# Notebook: a nanobody on a MoaD/ThiS family protein

## The starting pose

The target is a MoaD/ThiS family protein from a Thermoproteota archaeon, possibly one domain of a longer chain. Proteins of this family are small, ubiquitin-like sulfur carriers used in cofactor biosynthesis.

Target sequence: MKVRFKLFSIFREEAGASEVVVQIPEGSTILDAVKELARVKPRLKKRLLNGDGTLKRGFHLMRDQRWPKPDEKVRDGDLIVIFPPVGGG

The binder is a nanobody, a single antibody domain that usually reaches its target through three loops, CDR1, CDR2 and CDR3. Residues are numbered sequentially along each chain shown, not by an antibody scheme.

Starting nanobody: QVQLVESGGGLVQAGGSLRLSCTASGYISRFAALAWYRQAPGKERELVAAIYGGYGTEYADSVKGRFTISRDNTKNTVSLQMDSLKPEDTAVYYCNAARPRGDWGDSENFWGQGTQVTVSS

A model of the two together, with the target as the first chain:
Amino acid sequence: MKVRFKLFSIFREEAGASEVVVQIPEGSTILDAVKELARVKPRLKKRLLNGDGTLKRGFHLMRDQRWPKPDEKVRDGDLIVIFPPVGGG
Amino acid sequence: QVQLVESGGGLVQAGGSLRLSCTASGYISRFAALAWYRQAPGKERELVAAIYGGYGTEYADSVKGRFTISRDNTKNTVSLQMDSLKPEDTAVYYCNAARPRGDWGDSENFWGQGTQVTVSS
Repeated sequence: MKVRFKLFSIFREEAGASEVVVQIPEGSTILDAVKELARVKPRLKKRLLNGDGTLKRGFHLMRDQRWPKPDEKVRDGDLIVIFPPVGGG
Repeated sequence: QVQLVESGGGLVQAGGSLRLSCTASGYISRFAALAWYRQAPGKERELVAAIYGGYGTEYADSVKGRFTISRDNTKNTVSLQMDSLKPEDTAVYYCNAARPRGDWGDSENFWGQGTQVTVSS
């Protein structure tokens, strides 16, 4: 199944693209999709994942206007948006 | 509790323009995402346009080049300029504002009541 990542700011810059499509197995989770993005775009790994393979905090990852749990299932054709925190005030 | 109120809907001929506005009772700068959705009769609600922080926008393919989302933090408004309207754009349009509530999986979403847009041929 295909998942589309739309990347802004530093994430776009380090990926070298504003959009990345990844192919992942049926039944994959949000975290699985992020791991595949990091495999295809290795410069994103340290921004997205902790050393133990869990999802880092300190950025926004959204699907359907929500911040999903990392273990939620993705669907074919999902759009996942990644961007930094908004500035303090 | 944040309230969102849409305005600017109505009846317009194909090829025409409308500008939707959504006014928030709280500061829209506190939301990570602002969006317009639409729902036509018998269809599921679909994303039309979104603003993600101060970083950028996303549009449905069906509206690219015709619609423009914008925000004014001073007036606490998010707007949708709709140009070159088609009968297929006929729907109830909803304003949405979203922010996280702490951990992954915890989200706040606020929705307006909707404004009708009808495009006649």

Every pose and every ranking here is computed by a model; none has been tested at the bench.

The nanobody sits across a patch of target strands and the loops beside them. From CDR2, the binder's Tyr52 rests on the target's Phe8, Met62, Val81 and Phe83, while Tyr55 covers Phe8, Ser9, Phe83 and the prolines Pro84 and Pro85. Glu58 forms a salt bridge with the target's Lys6 and also touches Leu79. From CDR1, Ala32 and Ala33 fill in against His60, Met62, Trp67 and Phe83. CDR3 gathers around the target's Trp67: Ala98, Pro100, Trp104 and Ser107 all lean on it, and Gly105 pairs with it backbone to backbone. Asp103 forms a salt bridge with the target's Arg57. This design is the first parent, and each candidate is compared with the parent of its moment.

## CDR2 over the strands

The first candidate carries G56Y, in CDR2. Status of G56Y: predicted affinity is far below the parent's, so the parent stays. Gly56 only grazes the target's Phe8. The model cannot place Tyr56 reliably, so the contacts offer no dependable explanation for the drop.

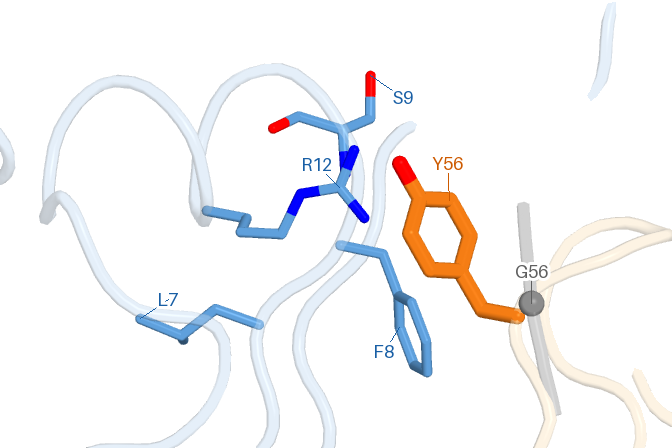
G56Y laid onto the earlier design's pose, with the old side chain in gray, the new one in orange and the target's Leu7, Phe8, Ser9 and Arg12 in blue. Here and below, any dashes link polar atoms that lie close in one sampled model; only those that persist from model to model count as bonds in the text.

The next candidate carries E58Y, two positions along the same loop. With E58Y, the overall complex is predicted to be more tightly bound, and this candidate becomes the parent. Glu58 gives up its salt bridge with the target's Lys6, yet Tyr58 keeps the contact with Leu79. Elsewhere, the binder's Asn96 gains a hydrogen bond to the target's Gln65. A likely reason is that an aromatic ring suits greasy Leu79 better than a charged side chain does.

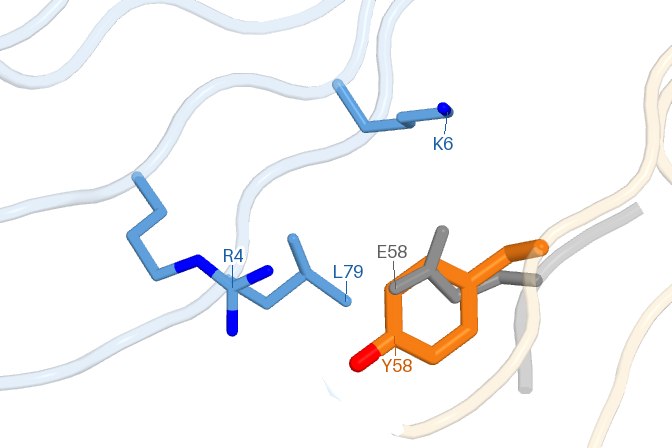
E58Y beside the target's Arg4, Lys6 and Leu79.

Y52Q comes next, at the CDR2 tyrosine in the middle of the strand patch. The Y52Q variant's grip on the target is predicted to be much looser than before, and the parent stays. In the parent, Tyr52 lies against the target's Phe8, Met62, Val81 and Phe83 and hydrogen-bonds to Gln65. The model finds no trustworthy position for Gln52. Glutamine is polar and has no ring, which probably makes it a poor replacement on so greasy a surface.

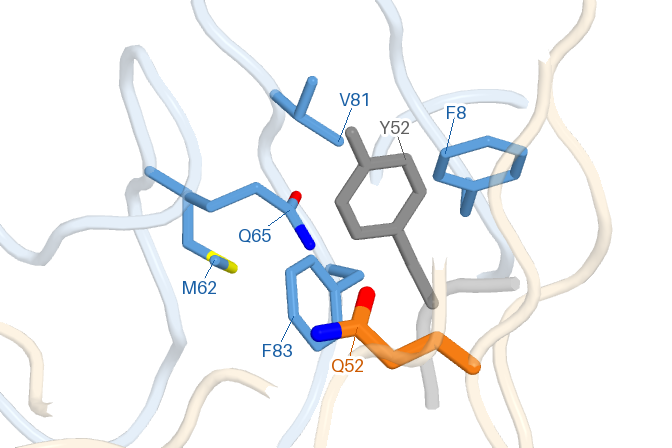
Y52Q laid onto the earlier design's pose, with the target's Phe8, Met62, Gln65, Val81 and Phe83.

## The CDR3 tryptophan

W104A trims the largest side chain in CDR3. The binder bearing W104A is predicted to stick to the target about as well as the parent, which stays in place. Trp104 covers the target's Leu55, Leu61, Trp67 and Pro70; Ala104 only skims Trp67, Pro68 and Lys69. So much lost surface would normally be expected to cost something, and the contacts do not show why it doesn't here.

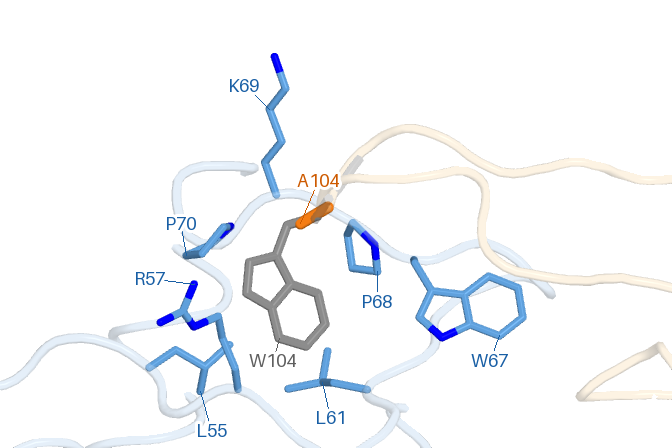
W104A near the target's Leu55, Arg57, Leu61, Trp67, Pro68, Lys69 and Pro70.

## Where CDR1 meets CDR2

A33I/Y52W enlarges two neighbours at once, one in CDR1 and one in CDR2. One would expect the A33I/Y52W variant to bind the target far more weakly than the parent, which is kept. Locally the contacts grow: Ile33 keeps the target's Met62 and adds Gln65 and Trp67, while Trp52 keeps all of Tyr52's partners and adds Lys6. Around them, though, Tyr37 loses its contact with Gln65, Tyr58 loses Leu79, and Asn96 loses its hydrogen bond to Gln65. The added bulk may push these neighbours out of place, but the pair cannot say which edit is responsible.

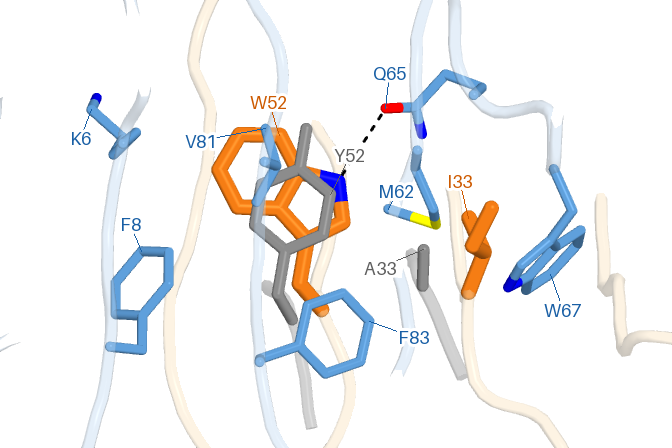
A33I/Y52W with the target's Lys6, Phe8, Met62, Gln65, Trp67, Val81 and Phe83.

Y52L returns to position 52 with a smaller, greasy side chain. Status of Y52L: predicted affinity is diminished versus the parent, and the edit is dropped. Leu52 still touches the target's Phe8, Val81 and Phe83, but Tyr52's contact with Met62 and its hydrogen bond to Gln65 are gone. Leucine is greasy enough for the site, but it has neither the ring nor the hydroxyl, a plausible reason for the loss.

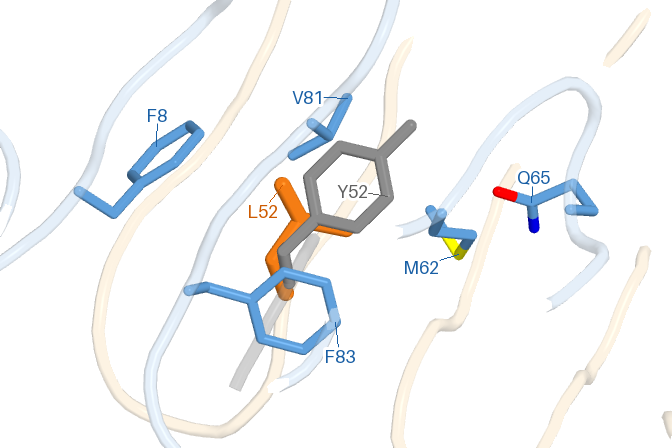
Y52L with the target's Phe8, Met62, Gln65, Val81 and Phe83.

G56A makes the smallest possible addition at position 56. With G56A, the overall complex seems about as tightly bound in the model, and the parent stays. Gly56 merely grazes the target's Phe8, whereas Ala56 rests on it properly, and the binder's Asn109 also settles against Gln65. A single methyl group adds little surface, which may be why the ranking hardly moves.

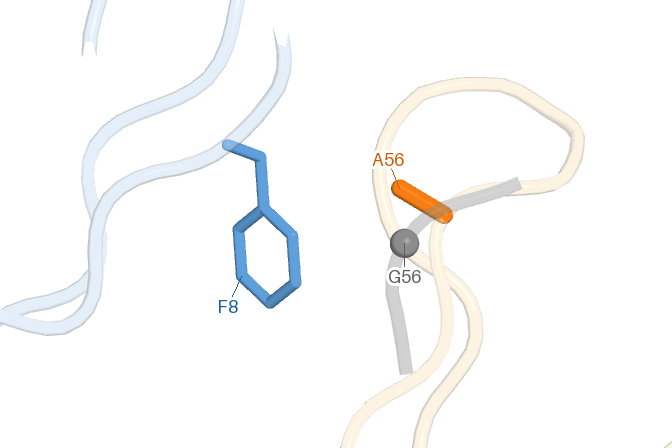
G56A beside the target's Phe8.

A32L enlarges a small CDR1 residue. The A32L variant's grip on the target is predicted to be roughly the same as before, so the edit is not carried forward. Leu32 keeps Ala32's contacts with the target's His60, Trp67 and Phe83 and reaches Val86 as well. In exchange, Ala98 loses Trp67 and Pro100 loses His60. The new greasy contact and the lost ones may simply offset each other.

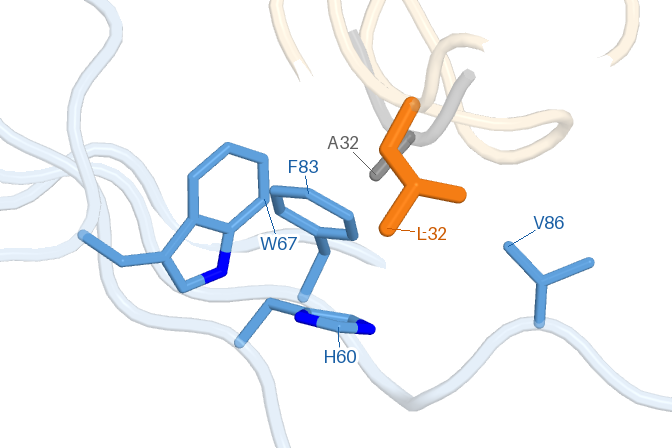
A32L with the target's His60, Trp67, Phe83 and Val86.

## CDR3 around Trp67 and Arg57

A98Y puts a large aromatic side chain where CDR3 has an alanine. The binder bearing A98Y is predicted to stick to the target far worse than the parent, which stays. Ala98 sits against the target's Gln65 and Trp67; Tyr98 keeps both and adds Met62 and Arg66. Meanwhile Ala32 loses Trp67, Asn96 loses its hydrogen bond to Gln65, and Ser107 loses Arg66. The likeliest reading is that the space here is tight and a bulky ring displaces its neighbours.

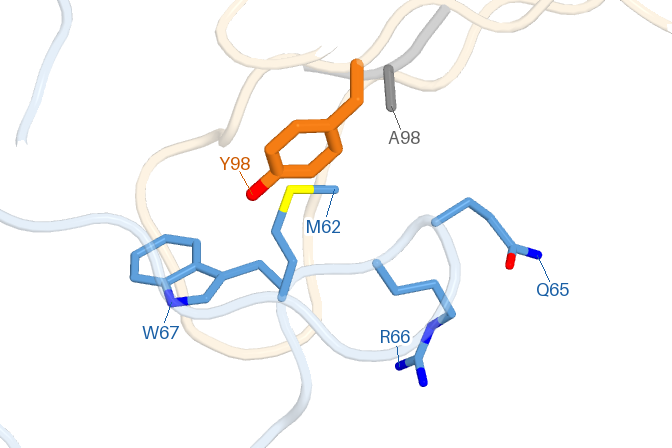
A98Y with the target's Met62, Gln65, Arg66 and Trp67.

D103N removes a negative charge from CDR3. One would expect the D103N variant to bind the target about as tightly as the parent, which is kept. Asp103 forms a salt bridge with the target's Arg57, while Asn103 only brushes that residue. The backbone of the neighbouring Gly102 now hydrogen-bonds to Arg57, which may make up for the lost charge pairing.

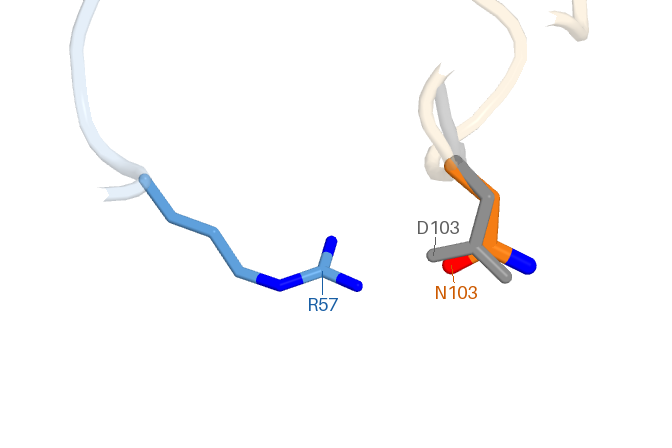
D103N beside the target's Arg57.

## CDR1 and the loop tips

L34V shortens a CDR1 side chain slightly. Status of L34V: predicted affinity is essentially retained from the parent, which remains. Both Leu34 and Val34 make only glancing contact with the target's Gln65. Swapping one greasy side chain for a similar one at the margin gives little reason to expect a change.

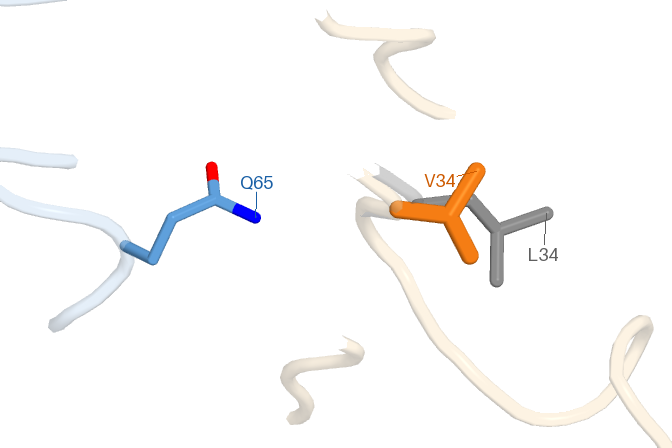
L34V near the target's Gln65.

G53P/R99K pairs an edit in CDR2 with one in CDR3. With G53P/R99K, the overall complex is predicted to be more loosely bound, and the parent stays. Gly53 and Arg99 have only slight contact with the target, at Phe83 and Trp67 respectively, and neither replacement keeps a steady one. Asp61 gains a salt bridge with the target's Arg4, but Ala32 loses His60, Ala98 loses Trp67 and Ser107 loses Arg66. Proline's rigidity may disturb CDR2, though the two edits cannot be told apart here.

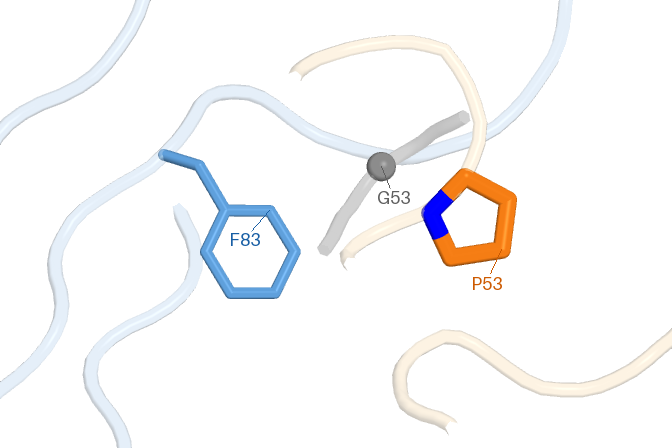
The G53P part of G53P/R99K, near the target's Phe83.

## CDR2 and CDR3 edited together

G56Y/D103G joins a tyrosine in CDR2 to a glycine in CDR3. The G56Y/D103G variant's grip on the target is predicted to be tighter than before, and it becomes the parent. Tyr56 now has a clear position against the target's Phe8, Ser9, Phe83 and Pro84, and the neighbouring Tyr55 reaches Val86. On the other side of the ledger, Gly103 gives up the salt bridge with Arg57, and Ala32 loses His60 and Phe83. The new aromatic surface is a plausible source of the gain, but the credit stays open: G56Y alone fared far worse on the earlier parent, which still had Glu58, and D103G has not been tried alone.

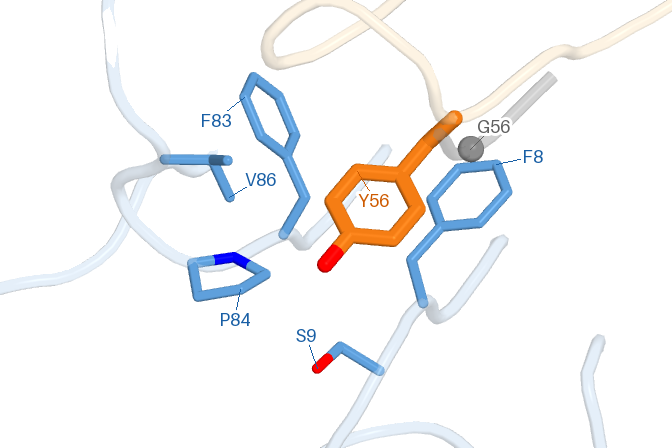
The G56Y part of G56Y/D103G, with the target's Phe8, Ser9, Phe83, Pro84 and Val86.

S107D adds a negative charge in CDR3. The binder bearing S107D is predicted to stick to the target better than the parent, and it takes over that role. Ser107 touches the target's Arg66, and its side chain hydrogen-bonds to the backbone of Trp67. Asp107 keeps both interactions, adds contact with the Trp67 side of the site, and forms a salt bridge with Arg66. Opposite charges meeting there probably account for the improvement.

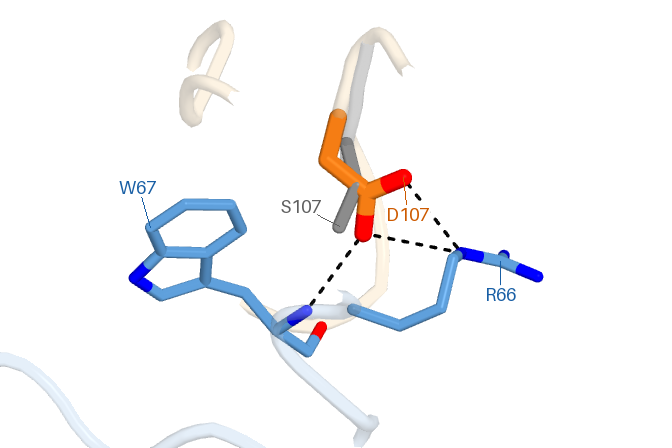
S107D with the target's Arg66 and Trp67.

## CDR2 at the edges of the patch

G53F places a large ring at the CDR2 glycine. One would expect the G53F variant to bind the target more weakly than the parent, which is kept. Gly53 lightly touches the target's Phe83 and Val86; Phe53 rests firmly on both and adds His60. Tyr37 also gains a hydrogen bond to Asp64, and Asp61 a salt bridge with Arg4, while Pro100 loses His60. On contacts alone this looks like a gain, so they do not explain the weaker ranking.

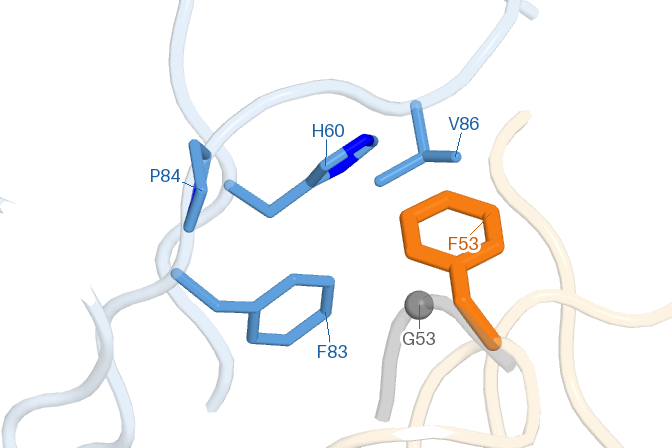
G53F with the target's His60, Phe83, Pro84 and Val86.

Y58K swaps the CDR2 tyrosine for a positively charged chain. Status of Y58K: predicted affinity is diminished versus the parent, which stays. Tyr58 lies against the target's Lys6 and Leu79; Lys58 leaves both and only grazes Gln65. Ala32 regains His60 and Phe83, and Leu47 meets Gln65, but Tyr37 loses Gln65, Tyr52 loses Phe8 and Tyr56 loses Ser9. Lysine brings no ring for Leu79 and has the same charge as Lys6, a likely reason for the poorer fit.

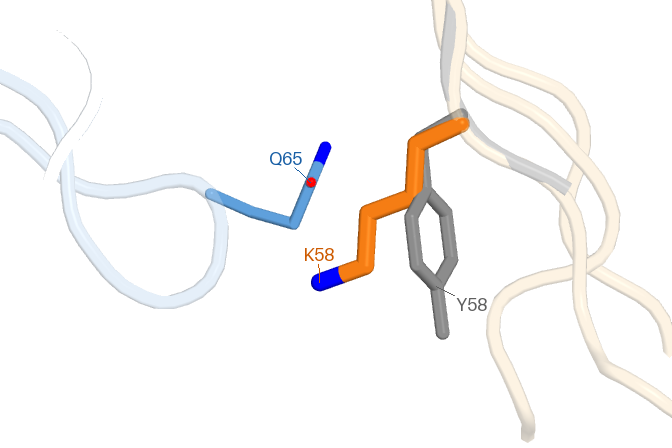
Y58K, with the old binder laid onto the new pose, near the target's Gln65.

## The CDR3 backbone at Trp67

G105L gives a side chain to the glycine that pairs with the target's Trp67. With G105L, the overall complex is predicted to be far more loosely bound, and the parent stays. Gly105 shares a backbone-to-backbone hydrogen bond with Trp67; Leu105 has no steady contact with the target at all. Asn96 and Ala98 also lose Gln65, and Pro100 loses His60. Leucine's bulk probably keeps the backbone from coming close enough.

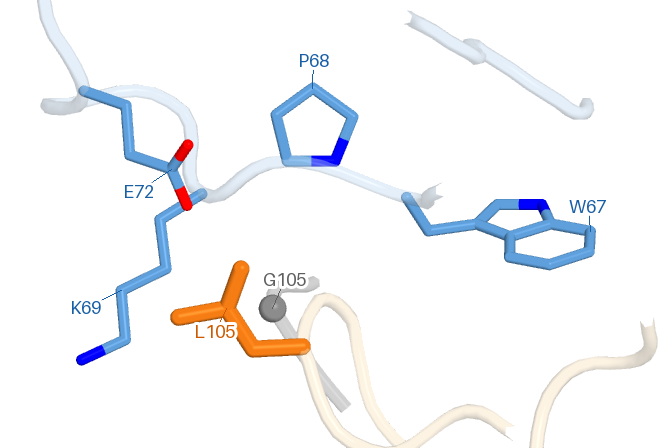
G105L with the target's Trp67, Pro68, Lys69 and Glu72.

## The design that stands

The best design overall is the S107D candidate, which carries E58Y, G56Y/D103G and S107D together. It is predicted to bind far better than the starting nanobody.

Final nanobody: QVQLVESGGGLVQAGGSLRLSCTASGYISRFAALAWYRQAPGKERELVAAIYGGYYTYYADSVKGRFTISRDNTKNTVSLQMDSLKPEDTAVYYCNAARPRGGWGDDENFWGQGTQVTVSS

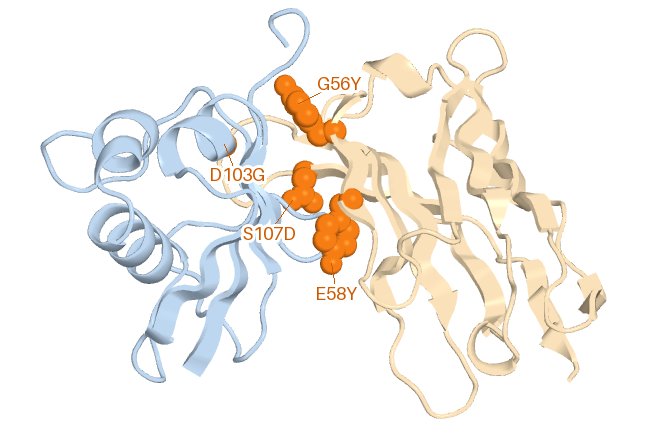
The whole final complex, with the target in pale blue, the binder in pale orange and the side chains that differ from the start as orange spheres.

## What this target wants from a binder

The predictions favor a binder that lays aromatic side chains over the target's strands and fits CDR3 closely around Trp67.

In CDR2, position 52 calls for tyrosine, over Phe8, Met62, Val81 and Phe83. Glutamine and leucine both rank lower there, and tryptophan has been tried only alongside A33I, so its own effect is unknown. Position 58 also favors tyrosine, against Leu79, over either glutamate or lysine. Tyrosine at 56 belongs to the best design, but its benefit appears only together with D103G and after E58Y, so it is best treated as dependent on its surroundings.

In CDR3, position 107 favors aspartate, which pairs with Arg66 while holding the backbone of Trp67. Position 105 favors glycine over leucine, and position 98 favors alanine over tyrosine. An acid facing Arg57 from position 103 seems dispensable, and so, more surprisingly, does the broad surface of Trp104.

What to avoid is bulk where the fit is close, at 98 and 105, and probably any change to Gly53, although its proline was tested only with R99K. More contacts do not guarantee a better ranking: A98Y and G53F both gain local contacts and are still predicted to bind more weakly. When judging an edit on this target, check what its neighbours lose as well as what the new side chain touches.